The target is the phosphatase NudJ from Gammaproteobacteria, possibly as a single domain, and the binder is a nanobody; residues are numbered sequentially along each chain.

Target sequence: MIATIAQDSPRWRPNATVAAVIADGDRFLLVEESDPSTGATVFNQPAGHLEPGEGLIAAVEREVLEETRWHCHVSNYLGVALYTGGNGVTYLRHTFVATALTHDPTKALDPSIIAVHWFSLDEIRHRSQQLRSPLVYKAIEQFIKGQWAPLSLVVDL
Starting nanobody: EVQLVESGGGLVQAGGSLGLSCSASGLIIRFLYMGWYRQAPGKQREFVARISYAGTTEYADTVKGRFTISRDNAKNTVYLQMNSLKPEDTAVYYCSSSLFLDDTYWGQGTLVTVSS

Folding the sequences together gives this model.
């Protein structure tokens, strides 16, 4: 009995990720990136994996800076979305509302990032077949509907 | 919940003017196209005017030069100023907007009656 407890008991788990919806005027900040599973060029919000020991808001700020060179202020929680991609990986994505503050064009971009764009809703619609996942649309939809929750719902103990 | 609420309809004499407004809640219109449509009794709903997020306007030929669409993003409101009204402008006027894909939103409508 005790020897079997020392064996790995793998438990299925999703990938915890964070993302930011950042708007300026009538435009949204998106990244153009290479999809590692297909090699295709896709568009996404600034987003990435939660790292060990990292709080969710800090993770958002880090990903935005790494992927867009923008420092940002996170103001609201937009919610969590569950999505299983074509590669069979399930993502649990926490999305936040943030404001772009200062831009540092001298920082190196994450190597997977091809370009950073400020797109209108129409420009995003025209690129619908190149969005990384349905999560990109869903986040913008929730943002435009004003579904902005207070950050107090996000507890980092 | 998304709501579009029209106001400003009423009875007006031919040649007169009337201003309509549409107040939006549950949508941040700054990002969206906003439009006005109308439906006369026994007829299908028809396009009247549309305004883009950038302020570019489009009008049906039947109203060009007489109607003006405008928006106030700070008040989350769109307007239709109707001048030189004709009896054929009599209709229920609807405010509309589309979010992604198939989400089209309509108001309840406001009646405009133009007497000869």
């Amino acid at each position: 009995m005790i020897a079997t407890i020392a064996q790995d008991s793998p438990r299925w788990r999703p990938n915890a990720t964070v993302a930011a919806v950042i708007a300026d005027g009538d435009r949204f900040l998106l990244v153009e990136e290479s999809d590692p599973s297909t090699g295709a060029t896709v568009f996404n919000q600034p987003a990435g994996h939660l790292e060990p020991g990292e709080g969710l808001i800090a993770a958002v700020e880090r990903e935005v800076l790494e992927e867009t060179r923008w420092h940002c202020h996170v103001s609201n929680y937009l919610g969590v979305a569950l999505y299983t991609g074509g590669n069979g990986v399930t993502y649990l994505r926490h999305t936040f509302v943030a404001t772009a503050l200062t831009h540092d064009p001298t920082k190196a971009l994450d190597p997977s990032i091809i370009a950073v764009h400020w797109f209108s809703l129409d420009e995003i619609r025209h690129r619908s077949q190149q969005l990384r996942s349905p999560l990109v649309y869903k986040a913008i939809e929730q943002f435009i509907k004003g579904q902005w929750a207070p950050l107090s719902l996000v507890v980092d103990l | 919940e998304v709501q579009l609420v029209e106001s400003g309809g009423g009875l007006v004499q031919a040649g007169g003017s009337l201003g309509l407004s549409c107040s939006a809640s549950g949508l941040i219109i700054r990002f969206l196209y906003m439009g006005w449509y109308r439906q006369a009794p026994g007829k299908q709903r028809e396009f009247v005017a549309r305004i883009s997020y950038a302020g570019t306007t489009e009008y049906a030929d039947t109203v060009k030069g007489r109607f003006t669409i405008s928006r106030d993003n700070a008040k989350n409101t769109v307007y239709l100023q109707m001048n030189s009204l004709k009896p054929e402008d009599t209709a229920v006027y609807y405010c509309s907007s589309s979010l992604f894909l198939d989400d089209t939103y309509w108001g309840q409508g406001t009646l405009v009656t133009v007497s000869s």

Every structure here is computed, and so is every verdict on binding, which rests on how a structure prediction model judged the interface; nothing has been measured.

### Round 1: Ile28Thr with Leu99Ile

Ile28, in the binder's first binding loop (CDR1), shares a backbone-to-backbone hydrogen bond with the target's Ile144 and packs against Ile144 and Trp148. Leu99, in the third loop (CDR3), rests on the target's Glu141, Ile144 and Lys145. The round changes both, to Thr and Ile. The double mutant comes out far behind the starting design in the prediction, so the start remains the baseline. Neither new residue is placed with confidence, so its contacts can't be read. Thr28 is more polar than Ile, which may suit the greasy Ile144 and Trp148 poorly, but the pair can't be separated.

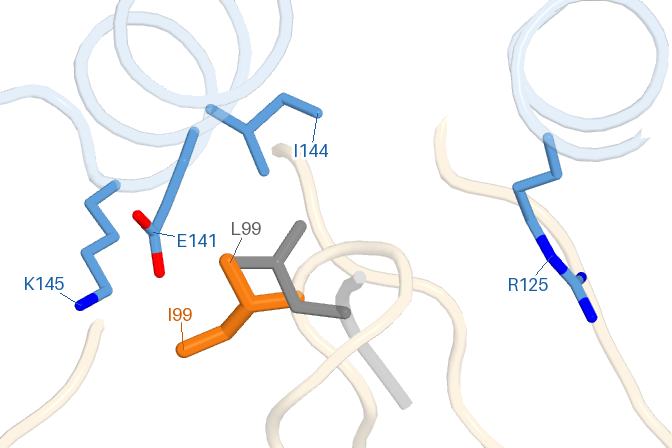
Close-up of Leu99Ile, with the old side chain in gray, the new one in orange and the target's Arg125, Glu141, Ile144 and Lys145 in blue. Each close-up shows one of several predicted models, with close polar atoms joined by dashes; only those that persist from model to model count as bonds in the text.

### Round 2: Arg30Ser with Tyr53Phe

Arg30 in CDR1 uses its side chain to hydrogen-bond to the backbone of the target's Gly25, and also packs there. Tyr53, in the second loop (CDR2), lies against the target's Asp26, Ser120 and Asp122 and hydrogen-bonds to Ser120. With Ser at 30 and Phe at 53, the design comes out behind in the prediction, and the baseline stands. The model gives no reliable placement for either replacement. Phe53 has no hydroxyl and sets a purely greasy ring among polar and acidic residues, a plausible handicap, though Ser30 may share the blame.

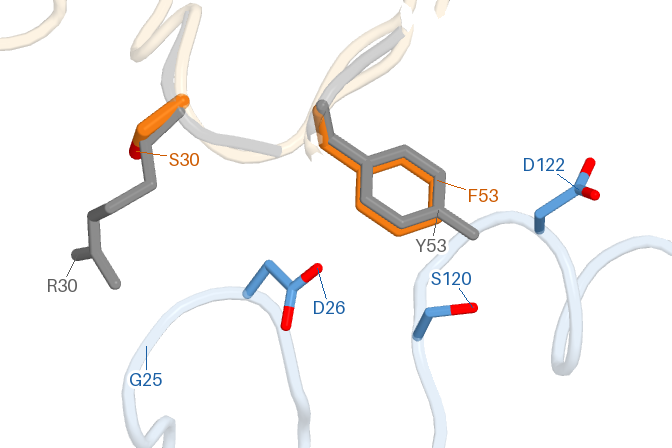
Close-up of Tyr53Phe and Arg30Ser beside the target's Gly25, Asp26, Ser120 and Asp122.

### Round 3: Ile28Leu with Phe100Trp

Ile28 returns as a site of change, this time to Leu, with its bond to Ile144 and its packing on Ile144 and Trp148 as before. The partner mutation turns Phe100 in CDR3 into Trp; the Phe packs on the target's Leu121, Arg125, Tyr137, Ile140 and Glu141. In the prediction this pair comes out ahead, and it becomes the new baseline. Leu28 keeps the backbone bond and the Ile144 contact but loses Trp148. Trp100 gains Ile124 and gives up Ile140 and Glu141. Both replacements remain hydrophobic, but the contacts don't show why they should be better, or which one matters.

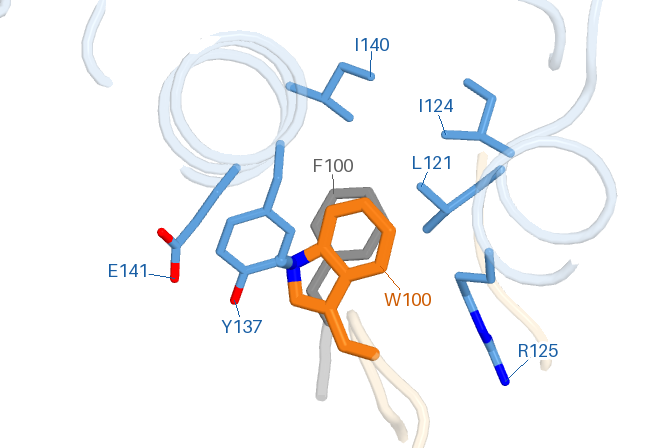
Close-up of Phe100Trp with the target's Leu121, Ile124, Arg125, Tyr137, Ile140 and Glu141.

### Round 4: Leu28Phe

Leu28 now holds the backbone hydrogen bond with the target's Ile144 and packs on that same residue. The single mutation here is to Phe. The variant comes out behind the baseline in the prediction and is not kept. Phe28 retains both interactions and even adds packing on Gly146 and Trp148, so a longer list of contacts does not bring a better verdict. Its bulkier ring may simply fit less comfortably.

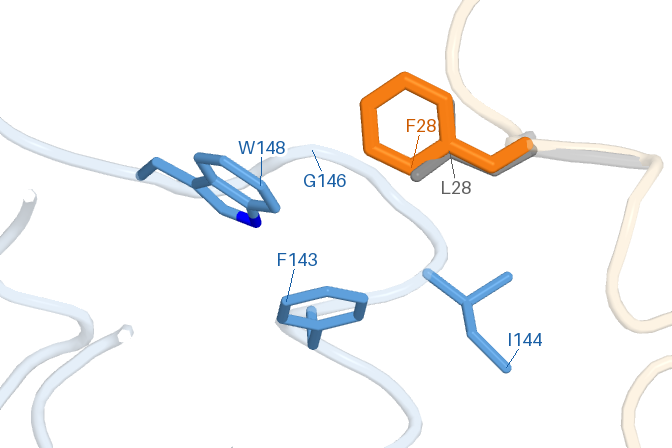
Close-up of Leu28Phe near the target's Phe143, Ile144, Gly146 and Trp148.

### Round 5: Leu32Val

Leu32, also in CDR1, packs on the target's Ile144. Val is likewise hydrophobic but one carbon shorter. Changed alone, the position comes out behind in the prediction, and the baseline keeps its Leu. Val32 makes only loose contact with Ile144 and Leu121. The likely reason is size: the shorter side chain covers less of the greasy surface.

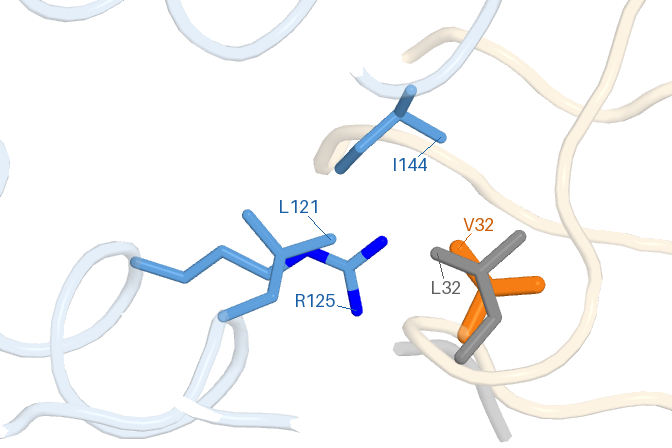
Close-up of Leu32Val with the target's Leu121, Arg125 and Ile144.

### Round 6: Leu28Pro with Tyr33Asp

Two CDR1 positions change together. Leu28 has its backbone bond to, and packing on, the target's Ile144; Tyr33 has no lasting contact with the target in this baseline, though in the starting design it hydrogen-bonds to Asp122. Pro replaces the first and Asp the second. The result comes out far behind in the prediction, leaving the baseline unchanged. Neither new residue is confidently positioned. Asp33 brings a negative charge to a region that includes the target's acidic Asp122, which may hurt, but Pro28 could equally be responsible.

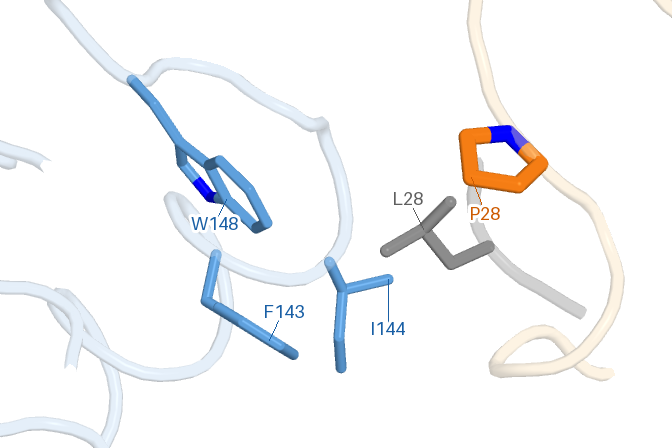
Close-up of Leu28Pro with the target's Phe143, Ile144 and Trp148.

### Round 7: Leu27Ile with Leu99Phe

Leu27 in CDR1 only grazes the target's Ile144, while Leu99 in CDR3 packs on Ile144 and Lys145. They become Ile and Phe. Once again the prediction puts the pair far behind, and the baseline is retained. The new contacts can't be trusted enough to describe. Phe99 is larger than the Leu it replaces and may not fit the same space; since Leu27 touches so little, position 99 is the likelier source of trouble, but this round can't prove it.

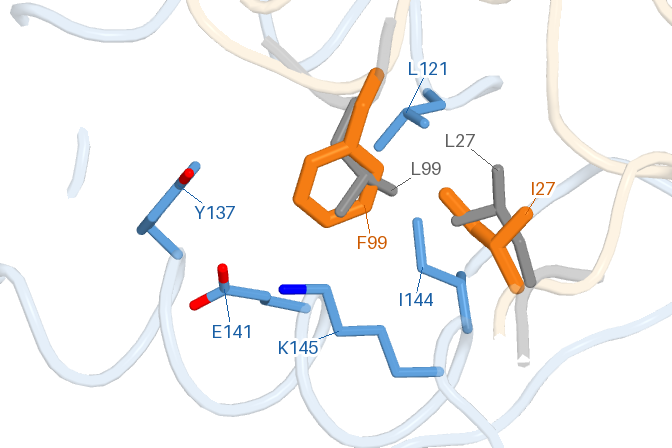
Close-up of Leu99Phe and Leu27Ile with the target's Leu121, Tyr137, Glu141, Ile144 and Lys145.

### Round 8: Tyr53Ser

Tyr53 in CDR2 still packs on the target's Asp26, Ser120 and Asp122 and hydrogen-bonds to Ser120. Here it is cut down to Ser, with nothing else altered. The variant comes out far ahead in the prediction and becomes the baseline. Ser53 lets go of Ser120 and Asp122, and instead hydrogen-bonds to and packs on Asp26. Elsewhere, the binder's Leu28 gains packing on Phe143, and its Tyr105 loses a hydrogen bond to Lys145. A small polar residue plausibly suits the acidic Asp26 better than a large ring does.

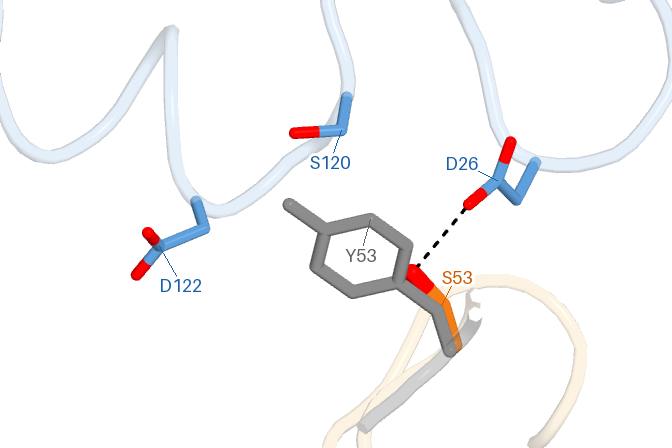
Close-up of Tyr53Ser with the target's Asp26, Ser120 and Asp122.

### Round 9: Leu28Ile

In the new baseline, Leu28 packs on the target's Phe143 and Ile144 and keeps its backbone bond to Ile144. This mutation puts Ile, the starting residue, back. It comes out level with the baseline in the prediction, and Leu28 stays for now. Ile28 holds the hydrogen bond and the Ile144 packing but drops Phe143. The two side chains are equally greasy and alike in size, which fits the even result.

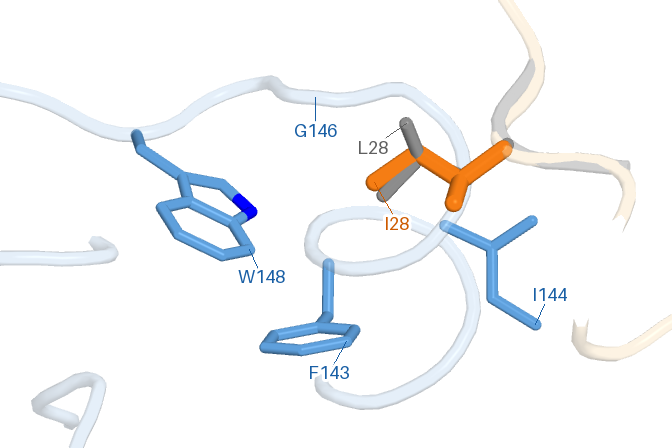
Close-up of Leu28Ile with the target's Phe143, Ile144, Gly146 and Trp148.

### Round 10: Phe31Asn with Ser53Phe

Phe31, in CDR1, is surrounded by the target's Ala23, Asp26, Phe28, Phe143 and Ile144. Ser53 hydrogen-bonds to Asp26 and packs on it. The round gives position 31 an Asn and position 53 a Phe. This design comes out far behind in the prediction, so the baseline holds. No dependable contacts emerge for either residue. Asn31 is too polar to replace a greasy ring among hydrophobic neighbours, and Phe53 offers Asp26 no polar side chain; either loss could weigh here.

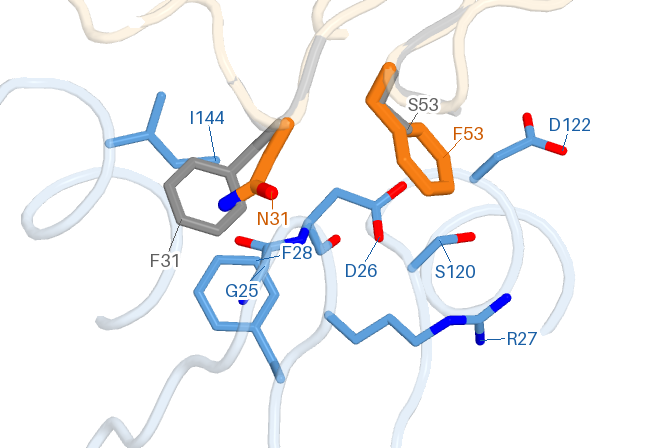
Close-up of Phe31Asn and Ser53Phe, laid onto the earlier design's pose, with the target's Gly25, Asp26, Arg27, Phe28, Ser120, Asp122 and Ile144.

### Round 11: Leu28Ile with Trp100Ser

Leu28Ile is tried again, now alongside a change at Trp100, which packs on the target's Leu121, Ile124, Arg125, Leu131 and Tyr137. Ser takes the place of that large ring. The pair comes out ahead in the prediction and becomes the baseline. Ser100 gives up the packing and makes a hydrogen bond from its backbone to Arg125. Nearby, the binder's Leu99 gains a backbone hydrogen bond to Tyr137, Leu101 packs on Ser128 and Tyr137, and Asp103 no longer sits close to the like-charged Glu141. Since Leu28Ile alone made no difference against the same baseline, the gain probably comes from Ser100, whose small size may give its neighbours room to settle.

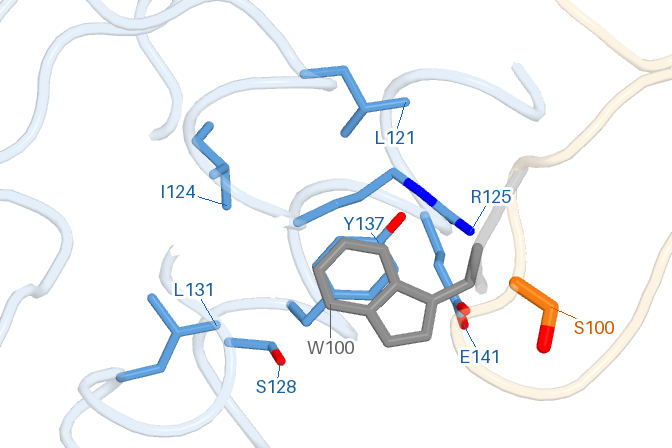
Close-up of Trp100Ser with the target's Leu121, Ile124, Arg125, Ser128, Leu131, Tyr137 and Glu141.

### Round 12: Leu32Pro with Ser98Thr

Leu32 packs on the target's Ile144, and Ser98, at the start of CDR3's contacts, hydrogen-bonds through its backbone to Arg125. They change to Pro and Thr. The prediction places this version far behind, and the baseline is kept. Neither residue has a reliable position. Pro is smaller than Leu and may cover Ile144 less well, as Val32 seemed to, but the share owed to Thr98 is unknown.

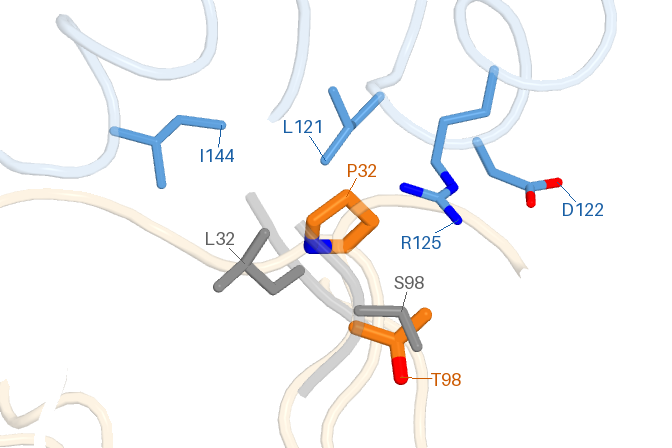
Close-up of Leu32Pro and Ser98Thr, laid onto the earlier design's pose, with the target's Leu121, Asp122, Arg125 and Ile144.

### Round 13: Leu27Met with Leu101Tyr

Leu27 lightly touches the target's Ile144 and Lys145, while Leu101 in CDR3 packs on Arg125, Ser128 and Tyr137. The mutations are to Met and Tyr. The design comes out behind in the prediction and is set aside. Met27 keeps the same light touches. Tyr101 holds Arg125 and Ser128 but loses Tyr137, and the neighbouring Ser100 trades its backbone bond to Arg125 for a hydrogen bond to Glu141. The bulkier Tyr may disturb this part of the loop, although Met27 is not ruled out.

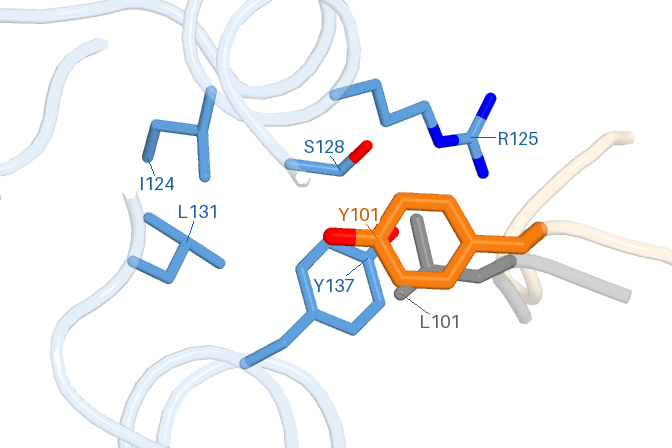
Close-up of Leu101Tyr with the target's Ile124, Arg125, Ser128, Leu131 and Tyr137.

### Round 14: Gly26Leu

Gly26, near the start of CDR1, lies lightly against the target's Ile144 and Lys145. A Leu is put there, with no other change. It comes out far behind in the prediction, and Gly26 remains in the baseline. The new side chain can't be placed with confidence, so the contacts do not explain the drop. A greasy side chain close to the charged Lys145 is one possible reason.

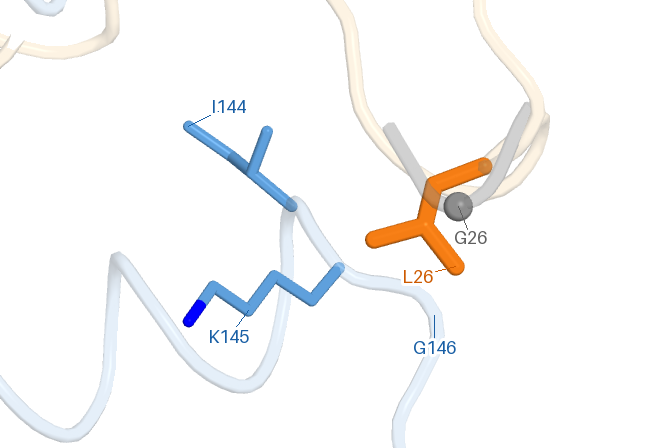
Close-up of Gly26Leu, laid onto the earlier design's pose, with the target's Ile144, Lys145 and Gly146.

### Round 15: Phe31Lys with Ser53Asn

Phe31 still packs on the target's Ala23, Asp26, Phe28, Phe143 and Ile144, and Ser53 still bonds to and packs on Asp26. Now Lys goes in at 31 and Asn at 53. The combination comes out far behind in the prediction, and the baseline survives. The replacements' contacts are again unclear. A charged Lys31 is a poor substitute for a ring among Phe28, Phe143 and Ile144, a likely problem even with Asp26 nearby; Asn53's part can't be told.

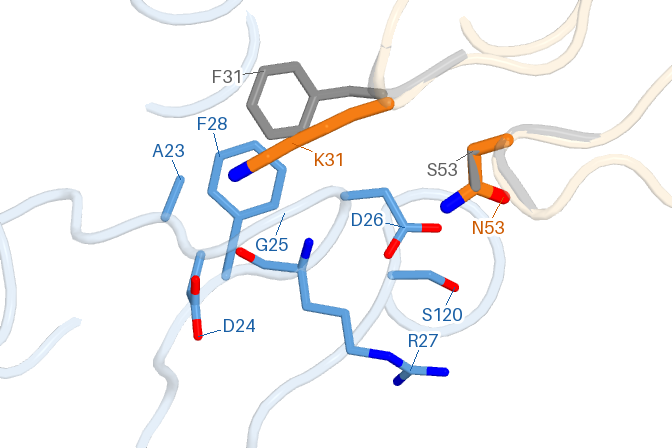
Close-up of Phe31Lys and Ser53Asn, laid onto the earlier design's pose, with the target's Ala23, Asp24, Gly25, Asp26, Arg27, Phe28 and Ser120.

### Round 16: Gly26Tyr with Ala54Gly

Gly26 has its light contacts with the target's Ile144 and Lys145, and Ala54 in CDR2 brushes Asp26. Tyr and Gly replace them. The prediction shows no real difference from the baseline, which is left as it is. Tyr26 lightly touches Lys145 alone, Gly54 still brushes Asp26, and Ser98 loses its backbone hydrogen bond to Arg125. With contacts this slight at both sites, a small effect is unsurprising, though opposing effects could also cancel.

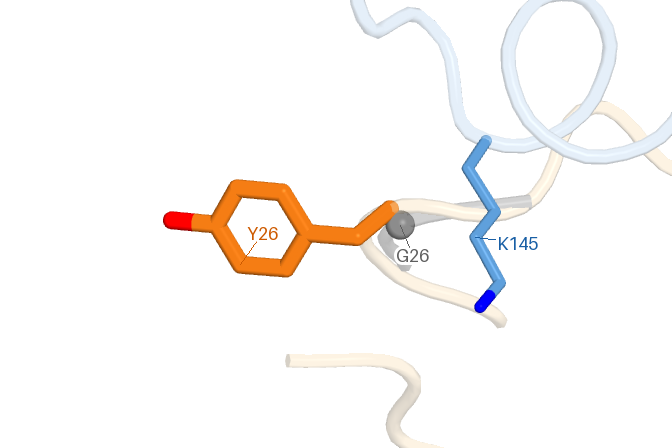
Close-up of Gly26Tyr beside the target's Lys145.

### The design that stands

The best design is the one from round 11. It comes out far ahead of the start in the prediction and differs from it at only two positions, Ser53 and Ser100, since Ile28 has returned to its original identity.

Final nanobody: EVQLVESGGGLVQAGGSLGLSCSASGLIIRFLYMGWYRQAPGKQREFVARISSAGTTEYADTVKGRFTISRDNAKNTVYLQMNSLKPEDTAVYYCSSSLSLDDTYWGQGTLVTVSS

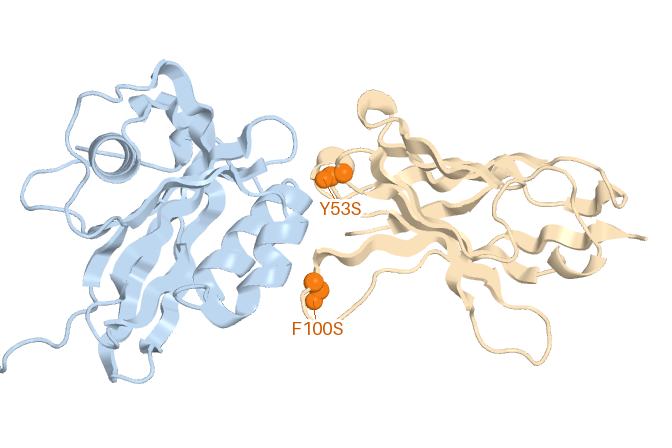
The whole final complex, with the target in pale blue, the binder in pale orange and the side chains that differ from the start as orange spheres.

### What this target wants from a binder

The predictions favor a greasy CDR1 against the target's Phe28, Phe143 and Ile144. Position 28 accepts Ile or Leu equally, while Phe does worse; Thr and Pro fail only in company, so their share is uncertain. Position 32 wants the full length of Leu, as Val alone falls short. Phe31 looks important, since both designs replacing it with a polar or charged residue fall far behind, but position 53 changed each time.

Around the target's Asp26, a small polar residue is favored: Ser53 gives the clearest single gain. Large rings are best avoided there, and Asn remains untested on its own. Arg30, bonded to Gly25's backbone, is worth keeping, though its loss was never tested alone.

In CDR3, the predictions favor small Ser100 over a large aromatic ring, with Leu99 and Leu101 supplying the greasy contacts beside it. Changes to either Leu came out behind, always with a second mutation present. Ser98's backbone bond to Arg125 seems dispensable, since a design without it comes out level. At position 26, Gly is the safe choice: Leu is strongly disfavored, whereas Tyr, paired with Gly54, brings no gain. The broader lesson is that filling space isn't enough: two of the most useful changes replace a big ring with a small polar residue.